Variants of a single-domain antibody at the Pro109 site of a MoaB/Mog domain-containing protein

Pro109 of the target is the most distinctive residue of this site: an exposed loop proline, flanked by Tyr108 and Asn110, that five residues of the starting binder touch at once. The target is a MoaB/Mog domain-containing protein from Gammaproteobacteria, and the binder is a nanobody. Every structure and every outcome below is computed, read from a structure prediction model's confidence in the interface, and none is measured. Residues are numbered sequentially along each chain. Each variant is compared with the parent sequence, meaning the best design so far.

Target sequence: MKIGALIIGDEILSGKRQDRHFAFLQSILADRGLELSWTIIVGDDAQQLERVIRFSMTSPDLVFSFGGIGATPDDRTRQTVALVKQVGIKPHPDAVREIEAQYGDSAYPNRILMGHLPEGSRIIPNPVNRVPGFSVDNHHFMPGFPEMAWPMVEWILDNNYQDLRDLSPRSERIITITKGRESDLLEIMNEIVDAFPNLLLSSLPHLGDVPYIELSLRGEDDDIEQAMTLMIAAIEKLGFEWSDHTAGNQ

Starting binder sequence: EVQLQASGGGFVQPGGSLRLSCAASGATLSTYALGWFRQAPGKEREFVSAIVLLGGETHYYADSVKGRFTISRDNSKNTVYLQMNSLRAEDTATYYCAWAIGTRSGRLYEYWGQGTQVTVSS

The two are predicted to dock like this:
Amino acid sequence: MKIGALIIGDEILSGKRQDRHFAFLQSILADRGLELSWTIIVGDDAQQLERVIRFSMTSPDLVFSFGGIGATPDDRTRQTVALVKQVGIKPHPDAVREIEAQYGDSAYPNRILMGHLPEGSRIIPNPVNRVPGFSVDNHHFMPGFPEMAWPMVEWILDNNYQDLRDLSPRSERIITITKGRESDLLEIMNEIVDAFPNLLLSSLPHLGDVPYIELSLRGEDDDIEQAMTLMIAAIEKLGFEWSDHTAGNQ
Amino acid sequence: EVQLQASGGGFVQPGGSLRLSCAASGATLSTYALGWFRQAPGKEREFVSAIVLLGGETHYYADSVKGRFTISRDNSKNTVYLQMNSLRAEDTATYYCAWAIGTRSGRLYEYWGQGTQVTVSS
């Protein structure tokens, strides 16, 4: 099962607000042996939001969506999901109950709109203000506020996806290469990718006064050992220098 | 600018009936929800009834008025009504209408009327 994220808001695209959900998702998924496979940032425009939600919901992926579920007309996520799924929007008894419990009389006339959800939705409890998110299939729609959305993500993972945990942590080895160009290493990189299809190779060149390359191999220990031996031999044959990764190789 | 005018209040004996009206005037906007609230002297404003129009039309009532009050609307007149039957002394209050209205730009506004007095006394 692939895992994706939708980050919704014009304020994110304009740079008015910095997205914090991407880094959070990487961390919380990694704690569970999982990886984020894709992320889409989209604004509040109705046409663009529909295209993105339709693309996302045609897949079996587990998706966490942030933003667009408030009570204002700019909050189009509920309507868009209903359109994509070809269902109506109806009061959800549990959502209405939570909003009434939180706001009492002040839930009306405005805030109660947040309890009208795509038909067939399940609610996601919100520990901060009790205004729930909602789920349709493997898509989970939450507010854009980190203090609300982040506990809700953890609740979803712990209550609905306990079986997704990967208990076999992967190893990684990183080396720093100096006095060389990444282009001179492409042949050996391609040979390693071909010979070790279960390894993830990454190369990150760093520019500056003393340029260097960070090269990473991630996977099983035996494969890493064999592939890095070949990589180091090629590096030394080209006359480049290498060392193990250090905290100062920024 | 949206203006809300509530009317139809008055004096009535216990067990009687009144019909409140709230007409909206000004620029035409999308209505998402509309409702009635009431406030008795020395008490906090409390919810009475609402219509929510998101995804159809759903009617809500406070427990104290269920079965006695009926909310309705006339979309052609931009007017919401509250039919109050079997009135009791505790229904004595100033009744306010409120509308949740959105613009084409997507902003949501909450508008309130000035209120109409309902007095239930023998």

The binder is changed by Leu54 to Asp in CDR2 and Ala100 to Val in CDR3. In the parent sequence, Leu54 rests against Gln79 and Leu113 of the target and its backbone hydrogen-bonds to His116, while Ala100 touches Pro109. What follows for predicted binding is no net effect, and the parent sequence stays. Asp54 now meets Ile89 and His116 instead, and Val100 remains on Pro109. The contacts do not settle why the exchange comes out even.

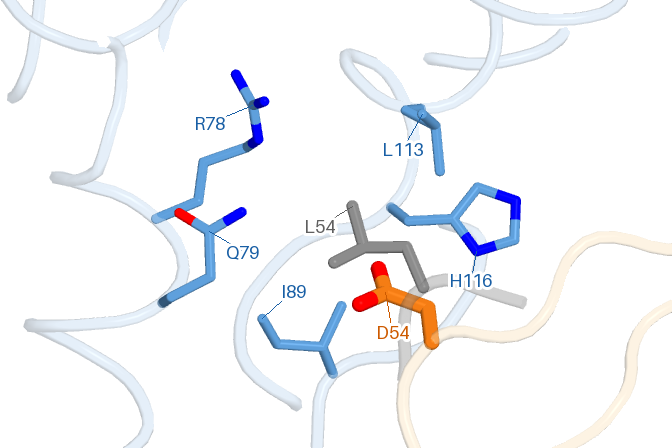
Leu54 to Asp near target residues Gln79, Ile89, Leu113 and His116, with the old side chain in gray, the new one in orange and the target in blue. The close-ups each come from a single predicted structure, whose polar contacts are dashed; the text counts only contacts that most of the models share.

The next variant combines Gly55 to Thr in CDR2 with Gly106 to Ile in CDR3. Gly55 only grazes Ile89 of the target, and Gly106 lies lightly along Thr72, Pro73 and Asp74. After these mutations, the binder is predicted to hold on to the target far more loosely than the parent sequence does, so they are dropped. The model finds no reliable placement from which to read new contacts. Added bulk at either glycine may crowd the interface, but the two effects cannot be separated.

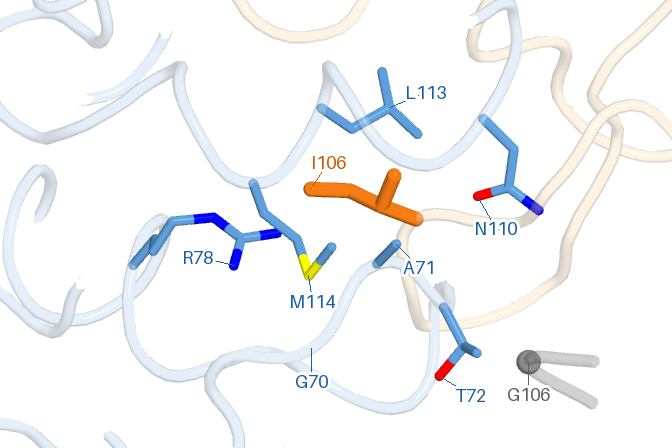
Gly106 to Ile, laid onto the earlier design's pose, near target residues Ala71, Thr72 and Asn110.

Ala33 to Asn is a mutation in CDR1, where the alanine sits against Pro109 of the target. If it is tested, it should come out ahead of the parent sequence, according to the model, and it is carried forward. Asn33 still touches Pro109. Elsewhere, Ala50 gains Pro109, Val52 gains Ile112 and Leu54 gains Ile89, while Tyr32 leaves Pro73 and Leu113, and Glu110 leaves Pro109. A small polar side chain seems to suit this spot, though its own contacts hardly explain the gain.

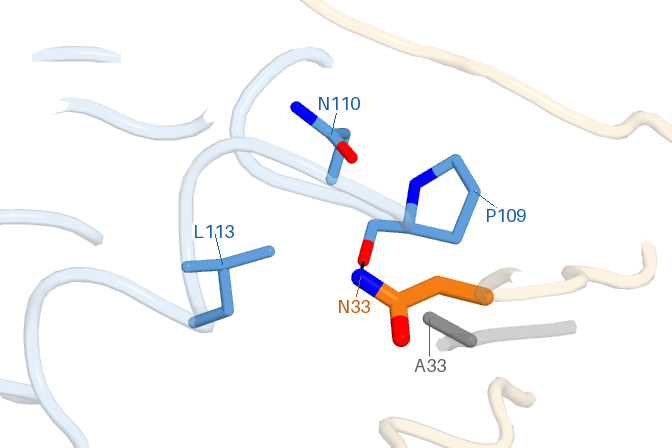
Ala33 to Asn near target residues Pro109, Asn110 and Leu113.

Two CDR2 mutations come next, Ala50 to Ser and Gly55 to Asn. Ala50 lies against Tyr108 and Pro109 of the target, and Gly55 just brushes Ile89. When you put both into the binder, the computed affinity for the target falls steeply, and the parent sequence is kept. No dependable pose remains to show what Ser50 or Asn55 would touch. A polar group facing Tyr108 and Pro109, or extra size at position 55, could be at fault.

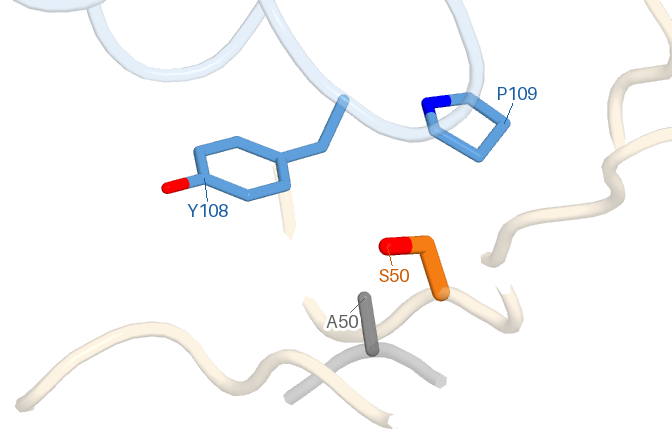
Ala50 to Ser near target residues Tyr108 and Pro109.

Another variant pairs Leu54 to Asp with Gly102 to Thr in CDR3. Leu54 now covers Gln79, Ile89, Leu113 and His116 of the target, with a backbone hydrogen bond to His116; Gly102 skims Ala71, Thr72, Pro73 and Asn110. If we introduce both, what we will see is, by prediction, looser binding, and neither is kept. Asp54 retains Ile89 and hydrogen-bonds to His116 but loses Gln79 and Leu113. Thr102 gains Thr72 and a hydrogen bond to Asn110, while Ile101 leaves Pro73. A charged side chain is probably a poorer partner for Leu113 than leucine.

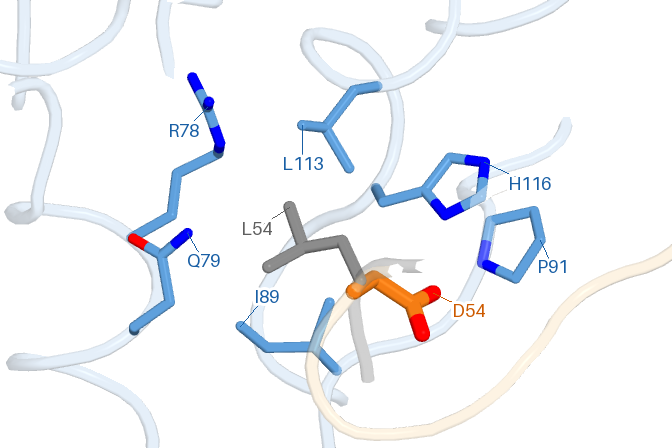
Leu54 to Asp near target residues Gln79, Ile89, Leu113 and His116.

The binder is changed by Leu108 to Gln, in CDR3, where the leucine rests against Asn110 of the target. What follows for binding, in the model, is severe impairment, and Leu108 stays. The predicted complex loses its definition, so Gln108 has no contacts to report. Losing one contact with Asn110 does not by itself account for so large a drop.

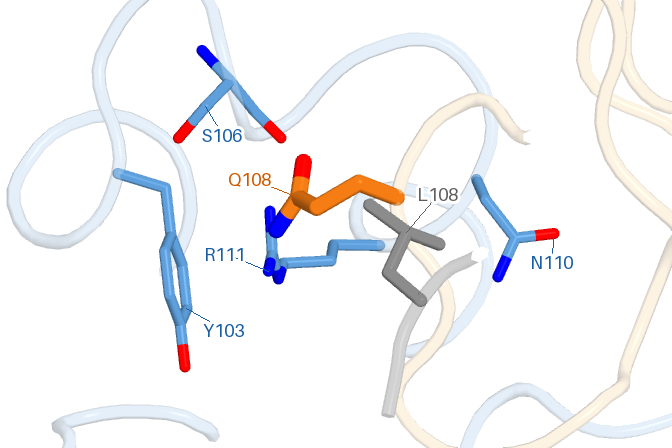
Leu108 to Gln, laid onto the earlier design's pose, near target residues Asn110 and Arg111.

Leu34 to Tyr in CDR1 is joined by Ala100 to Gly in CDR3. Leu34 makes slight contact with Pro109 of the target, and Ala100 sits squarely on it. After these mutations, the binder is expected to hold on to the target much more loosely than the parent sequence does, and both are set aside. The model offers no trustworthy interface for either new residue. Tyrosine may be too large, or glycine too bare to cover the proline; the pairing leaves this open.

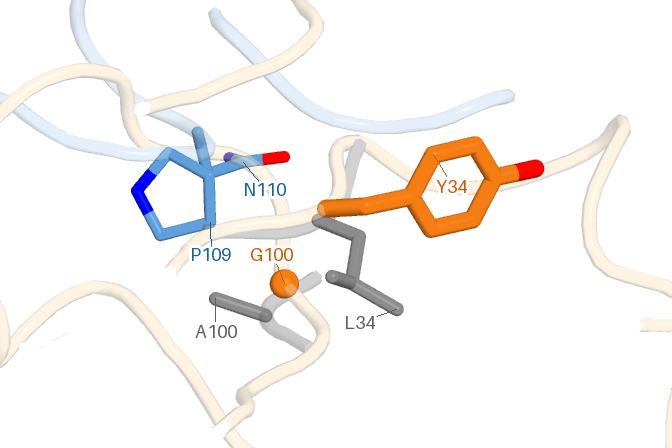
Ala100 to Gly and Leu34 to Tyr, laid onto the earlier design's pose, near target residues Pro109 and Asn110.

Gly102 to Thr now stands alone, replacing a glycine that skims Ala71, Thr72, Pro73 and Asn110 of the target. If it is tested, it should come out level with the parent sequence, by prediction, and it is not adopted. Thr102 hydrogen-bonds to Asn110, but Phe37 leaves Pro109, Ile101 leaves Pro73 and Leu108 leaves Asn110, so the gain is probably offset. Because this mutation alone is neutral here, the earlier loss with Asp54 likely owes more to Asp54.

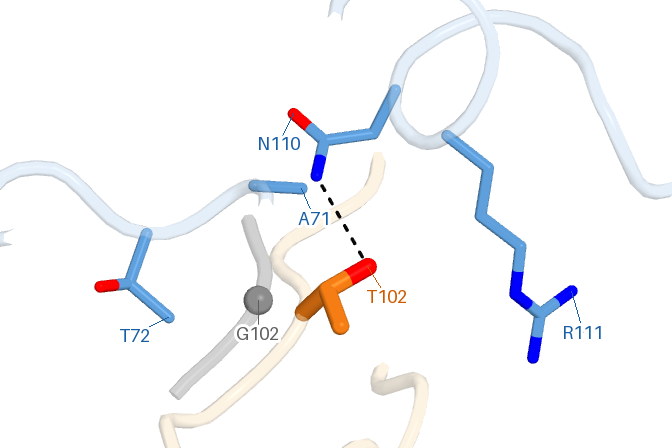
Gly102 to Thr near target residues Ala71, Thr72, Asn110 and Arg111.

Arg104 to Glu and Leu108 to Gln, both in CDR3, are introduced together. Arg104 forms salt bridges with Asp10, Asp44 and Asp74 of the target, and Leu108 touches Asn110. When you put both into the binder, the modelled affinity for the target rises, and they become part of the parent sequence. The Glu104 side chain hydrogen-bonds to the backbone of Gly68, Ile69 and Gly144 and lies against Gly67, Ile69, Gly70, Pro143 and Phe145, despite sitting near the like charge of Asp75. Gln108 meets Arg111, and the Gly102 backbone bonds to that of Ala71. One carboxylate serving several backbone groups may repay the lost salt bridges. Gln108 fails beside Arg104, so the pairing appears to matter.

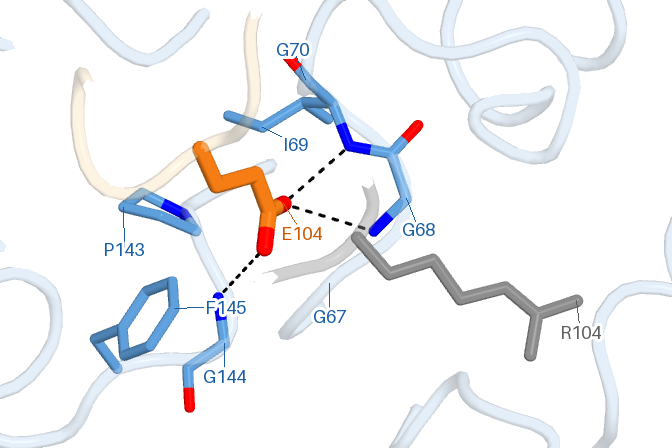
Arg104 to Glu, with the old binder laid onto the new pose, near target residues Gly67, Gly68, Ile69, Pro143 and Gly144.

A further variant takes Asn33 to His and Glu104 to Arg. Asn33 sits against Pro109 of the target, and Glu104 holds the backbone-rich pocket just described. If we introduce both, what we will see is, by prediction, far looser binding, and the parent sequence is unchanged. No settled pose emerges. Arginine cannot replace the carboxylate's role, and Arg104 beside Gln108 has already fared badly; the share due to His33 is unknown.

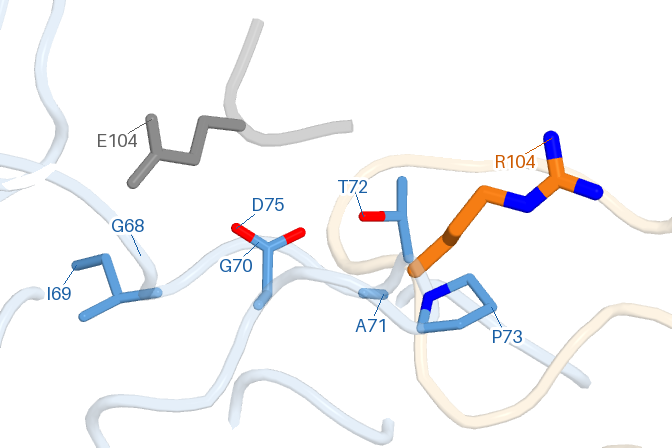
Glu104 to Arg, laid onto the earlier design's pose, near target residues Gly68, Ile69, Gly70 and Asp75.

The binder is changed by Gly102 to Thr in the new parent sequence, where the Gly102 backbone hydrogen-bonds to the backbone of Ala71 and Thr72 of the target and also to Asn110. What follows for predicted binding is enhancement, and Thr102 is carried forward. Its backbone keeps Ala71 and Asn110 but gives up Thr72. The residue adds another hydrogen bond to Asn110 and rests against Arg111 and Met114, while the Asn33 side chain now bonds to the backbone of Pro109. Threonine, part polar and part greasy, plausibly suits this mixed surface once Glu104 and Gln108 are in place.

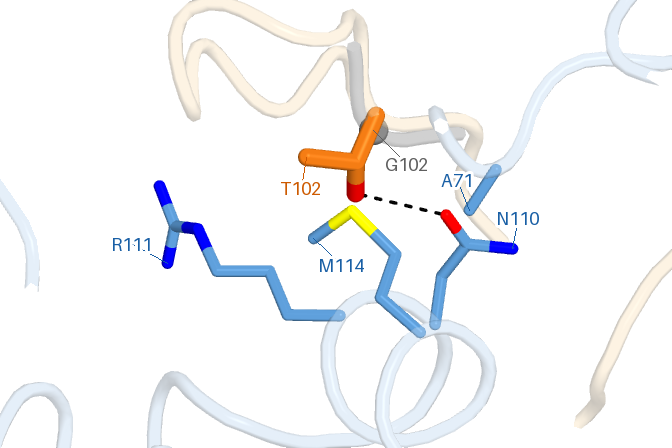
Gly102 to Thr near target residues Ala71, Asn110, Arg111 and Met114.

Asn33 to Leu replaces a side chain that hydrogen-bonds to the backbone of Pro109 and touches Asn110 and Leu113 of the target. After this mutation, the binder is predicted to hold on to the target far more loosely than the parent sequence does, and Asn33 remains. The pose shifts: Leu33 touches only Pro109, Leu54 leaves Gln79, and Thr58 and Tyr60 leave His116, although Tyr32 gains a hydrogen bond to Asn110. Leucine's side chain cannot hydrogen-bond, which probably contributes.

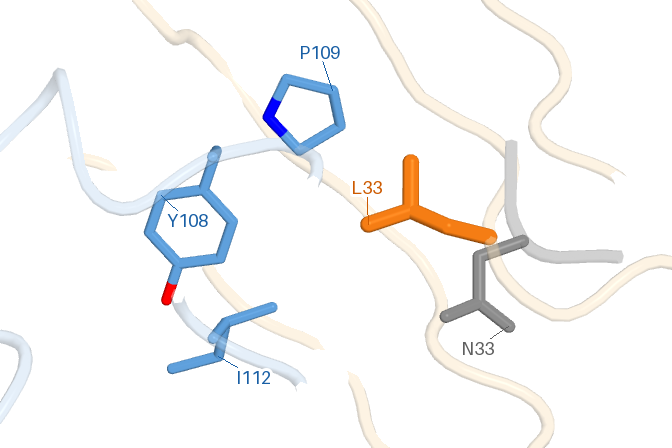
Asn33 to Leu, with the old binder laid onto the new pose, near target residues Tyr108, Pro109 and Ile112.

Ala50 to Gly trims a CDR2 side chain that now only grazes Tyr108 of the target. If it is tested, it should come out level with the parent sequence, in the model's estimate, and alanine is retained. Gly50 keeps no steady contact. With so little touching beforehand, there was probably little to lose.

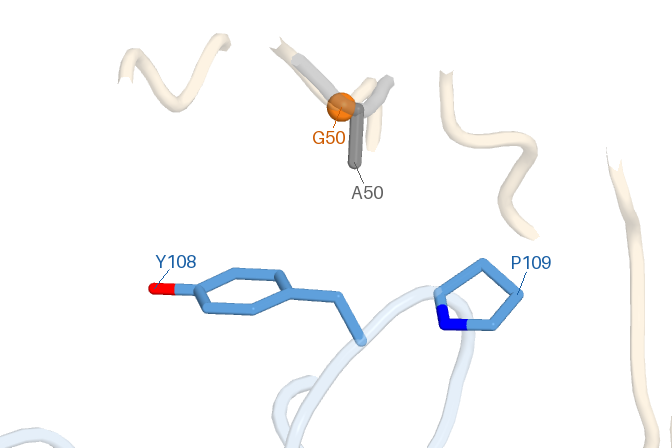
Ala50 to Gly near target residues Tyr108 and Pro109.

Ala98 to Leu enlarges a CDR3 residue that lightly meets Pro109 of the target. When you put it into the binder, the predicted affinity for the target holds, and the parent sequence stands. Leu98 lies firmly on Pro109 and Ala50 regains Tyr108, but Asn33 loses its hydrogen bond to Pro109 and its contact with Asn110, and Phe37 leaves Pro109. The added greasy contact is likely cancelled by these losses.

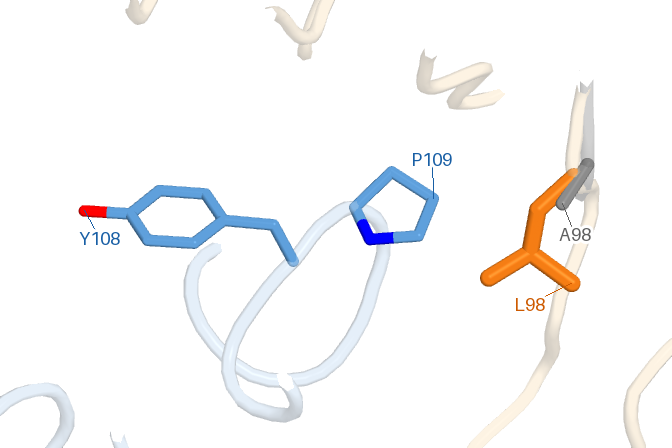
Ala98 to Leu near target residues Tyr108 and Pro109.

Gly55 to Phe in CDR2 is combined with Ala100 to Asn in CDR3. Gly55 barely reaches Ile89 of the target; Ala100 covers Pro109 and its backbone hydrogen-bonds to Asn110. If we introduce both, what we will see is, by prediction, far looser binding, and neither is kept. Phe55 touches Gln79, Ile89, Leu113 and His116, and the Asn100 side chain bonds to the backbone of Tyr108 and Asn110. Yet Asn33 loses its bond to Pro109, and Leu54 leaves Gln79. The listed contacts do not explain so large a drop.

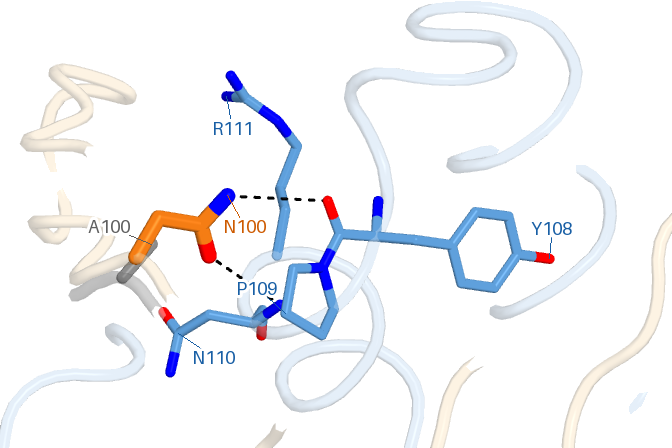
Ala100 to Asn near target residues Tyr108, Pro109, Asn110 and Arg111.

The best design overall carries Ala33 to Asn, Gly102 to Thr, Arg104 to Glu and Leu108 to Gln, and is predicted to bind far better than the starting binder.

Final binder sequence: EVQLQASGGGFVQPGGSLRLSCAASGATLSTYNLGWFRQAPGKEREFVSAIVLLGGETHYYADSVKGRFTISRDNSKNTVYLQMNSLRAEDTATYYCAWAITTESGRQYEYWGQGTQVTVSS

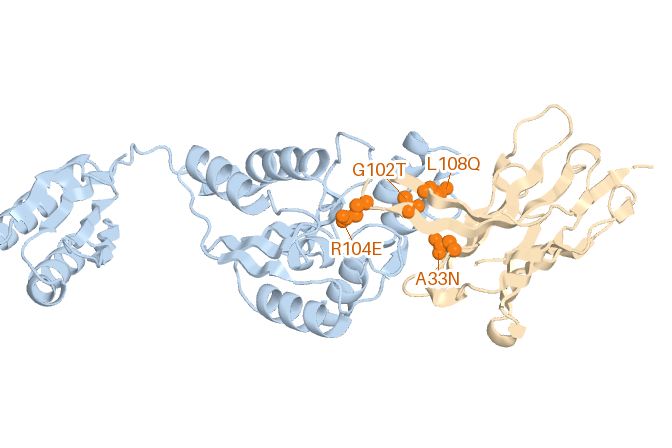
The whole final complex, with the target in pale blue, the binder in pale orange and the side chains that differ from the start as orange spheres.

The predictions favor a binder that reads this target as a greasy patch edged by polar backbone. At position 33, a small polar asparagine suits the Pro109 backbone; leucine does not, and histidine is untested alone. At 104, glutamate suits the backbone of Gly68, Ile69 and Gly144, with glutamine at 108 facing Arg111. These two are best treated as a pair, since Gln108 beside Arg104 fares badly and Glu104 is untested without Gln108. Threonine at 102 helps only in their company. Leucine at 54 covers Gln79, Ile89 and Leu113, and aspartate there is at best neutral. Phe37, Phe47 and Tyr60 supply aromatic contacts around Tyr108, although no variant tests them. Gly55 is best left alone: threonine, asparagine and phenylalanine all accompany large predicted losses, though always with a second mutation. Ala100 is also safest kept, since valine appears only in a neutral pair, and glycine and asparagine only in poor ones. Positions 50 and 98 tolerate glycine and leucine respectively, without gain. Above all, more contacts at one residue do not guarantee a better prediction if neighbors lose theirs.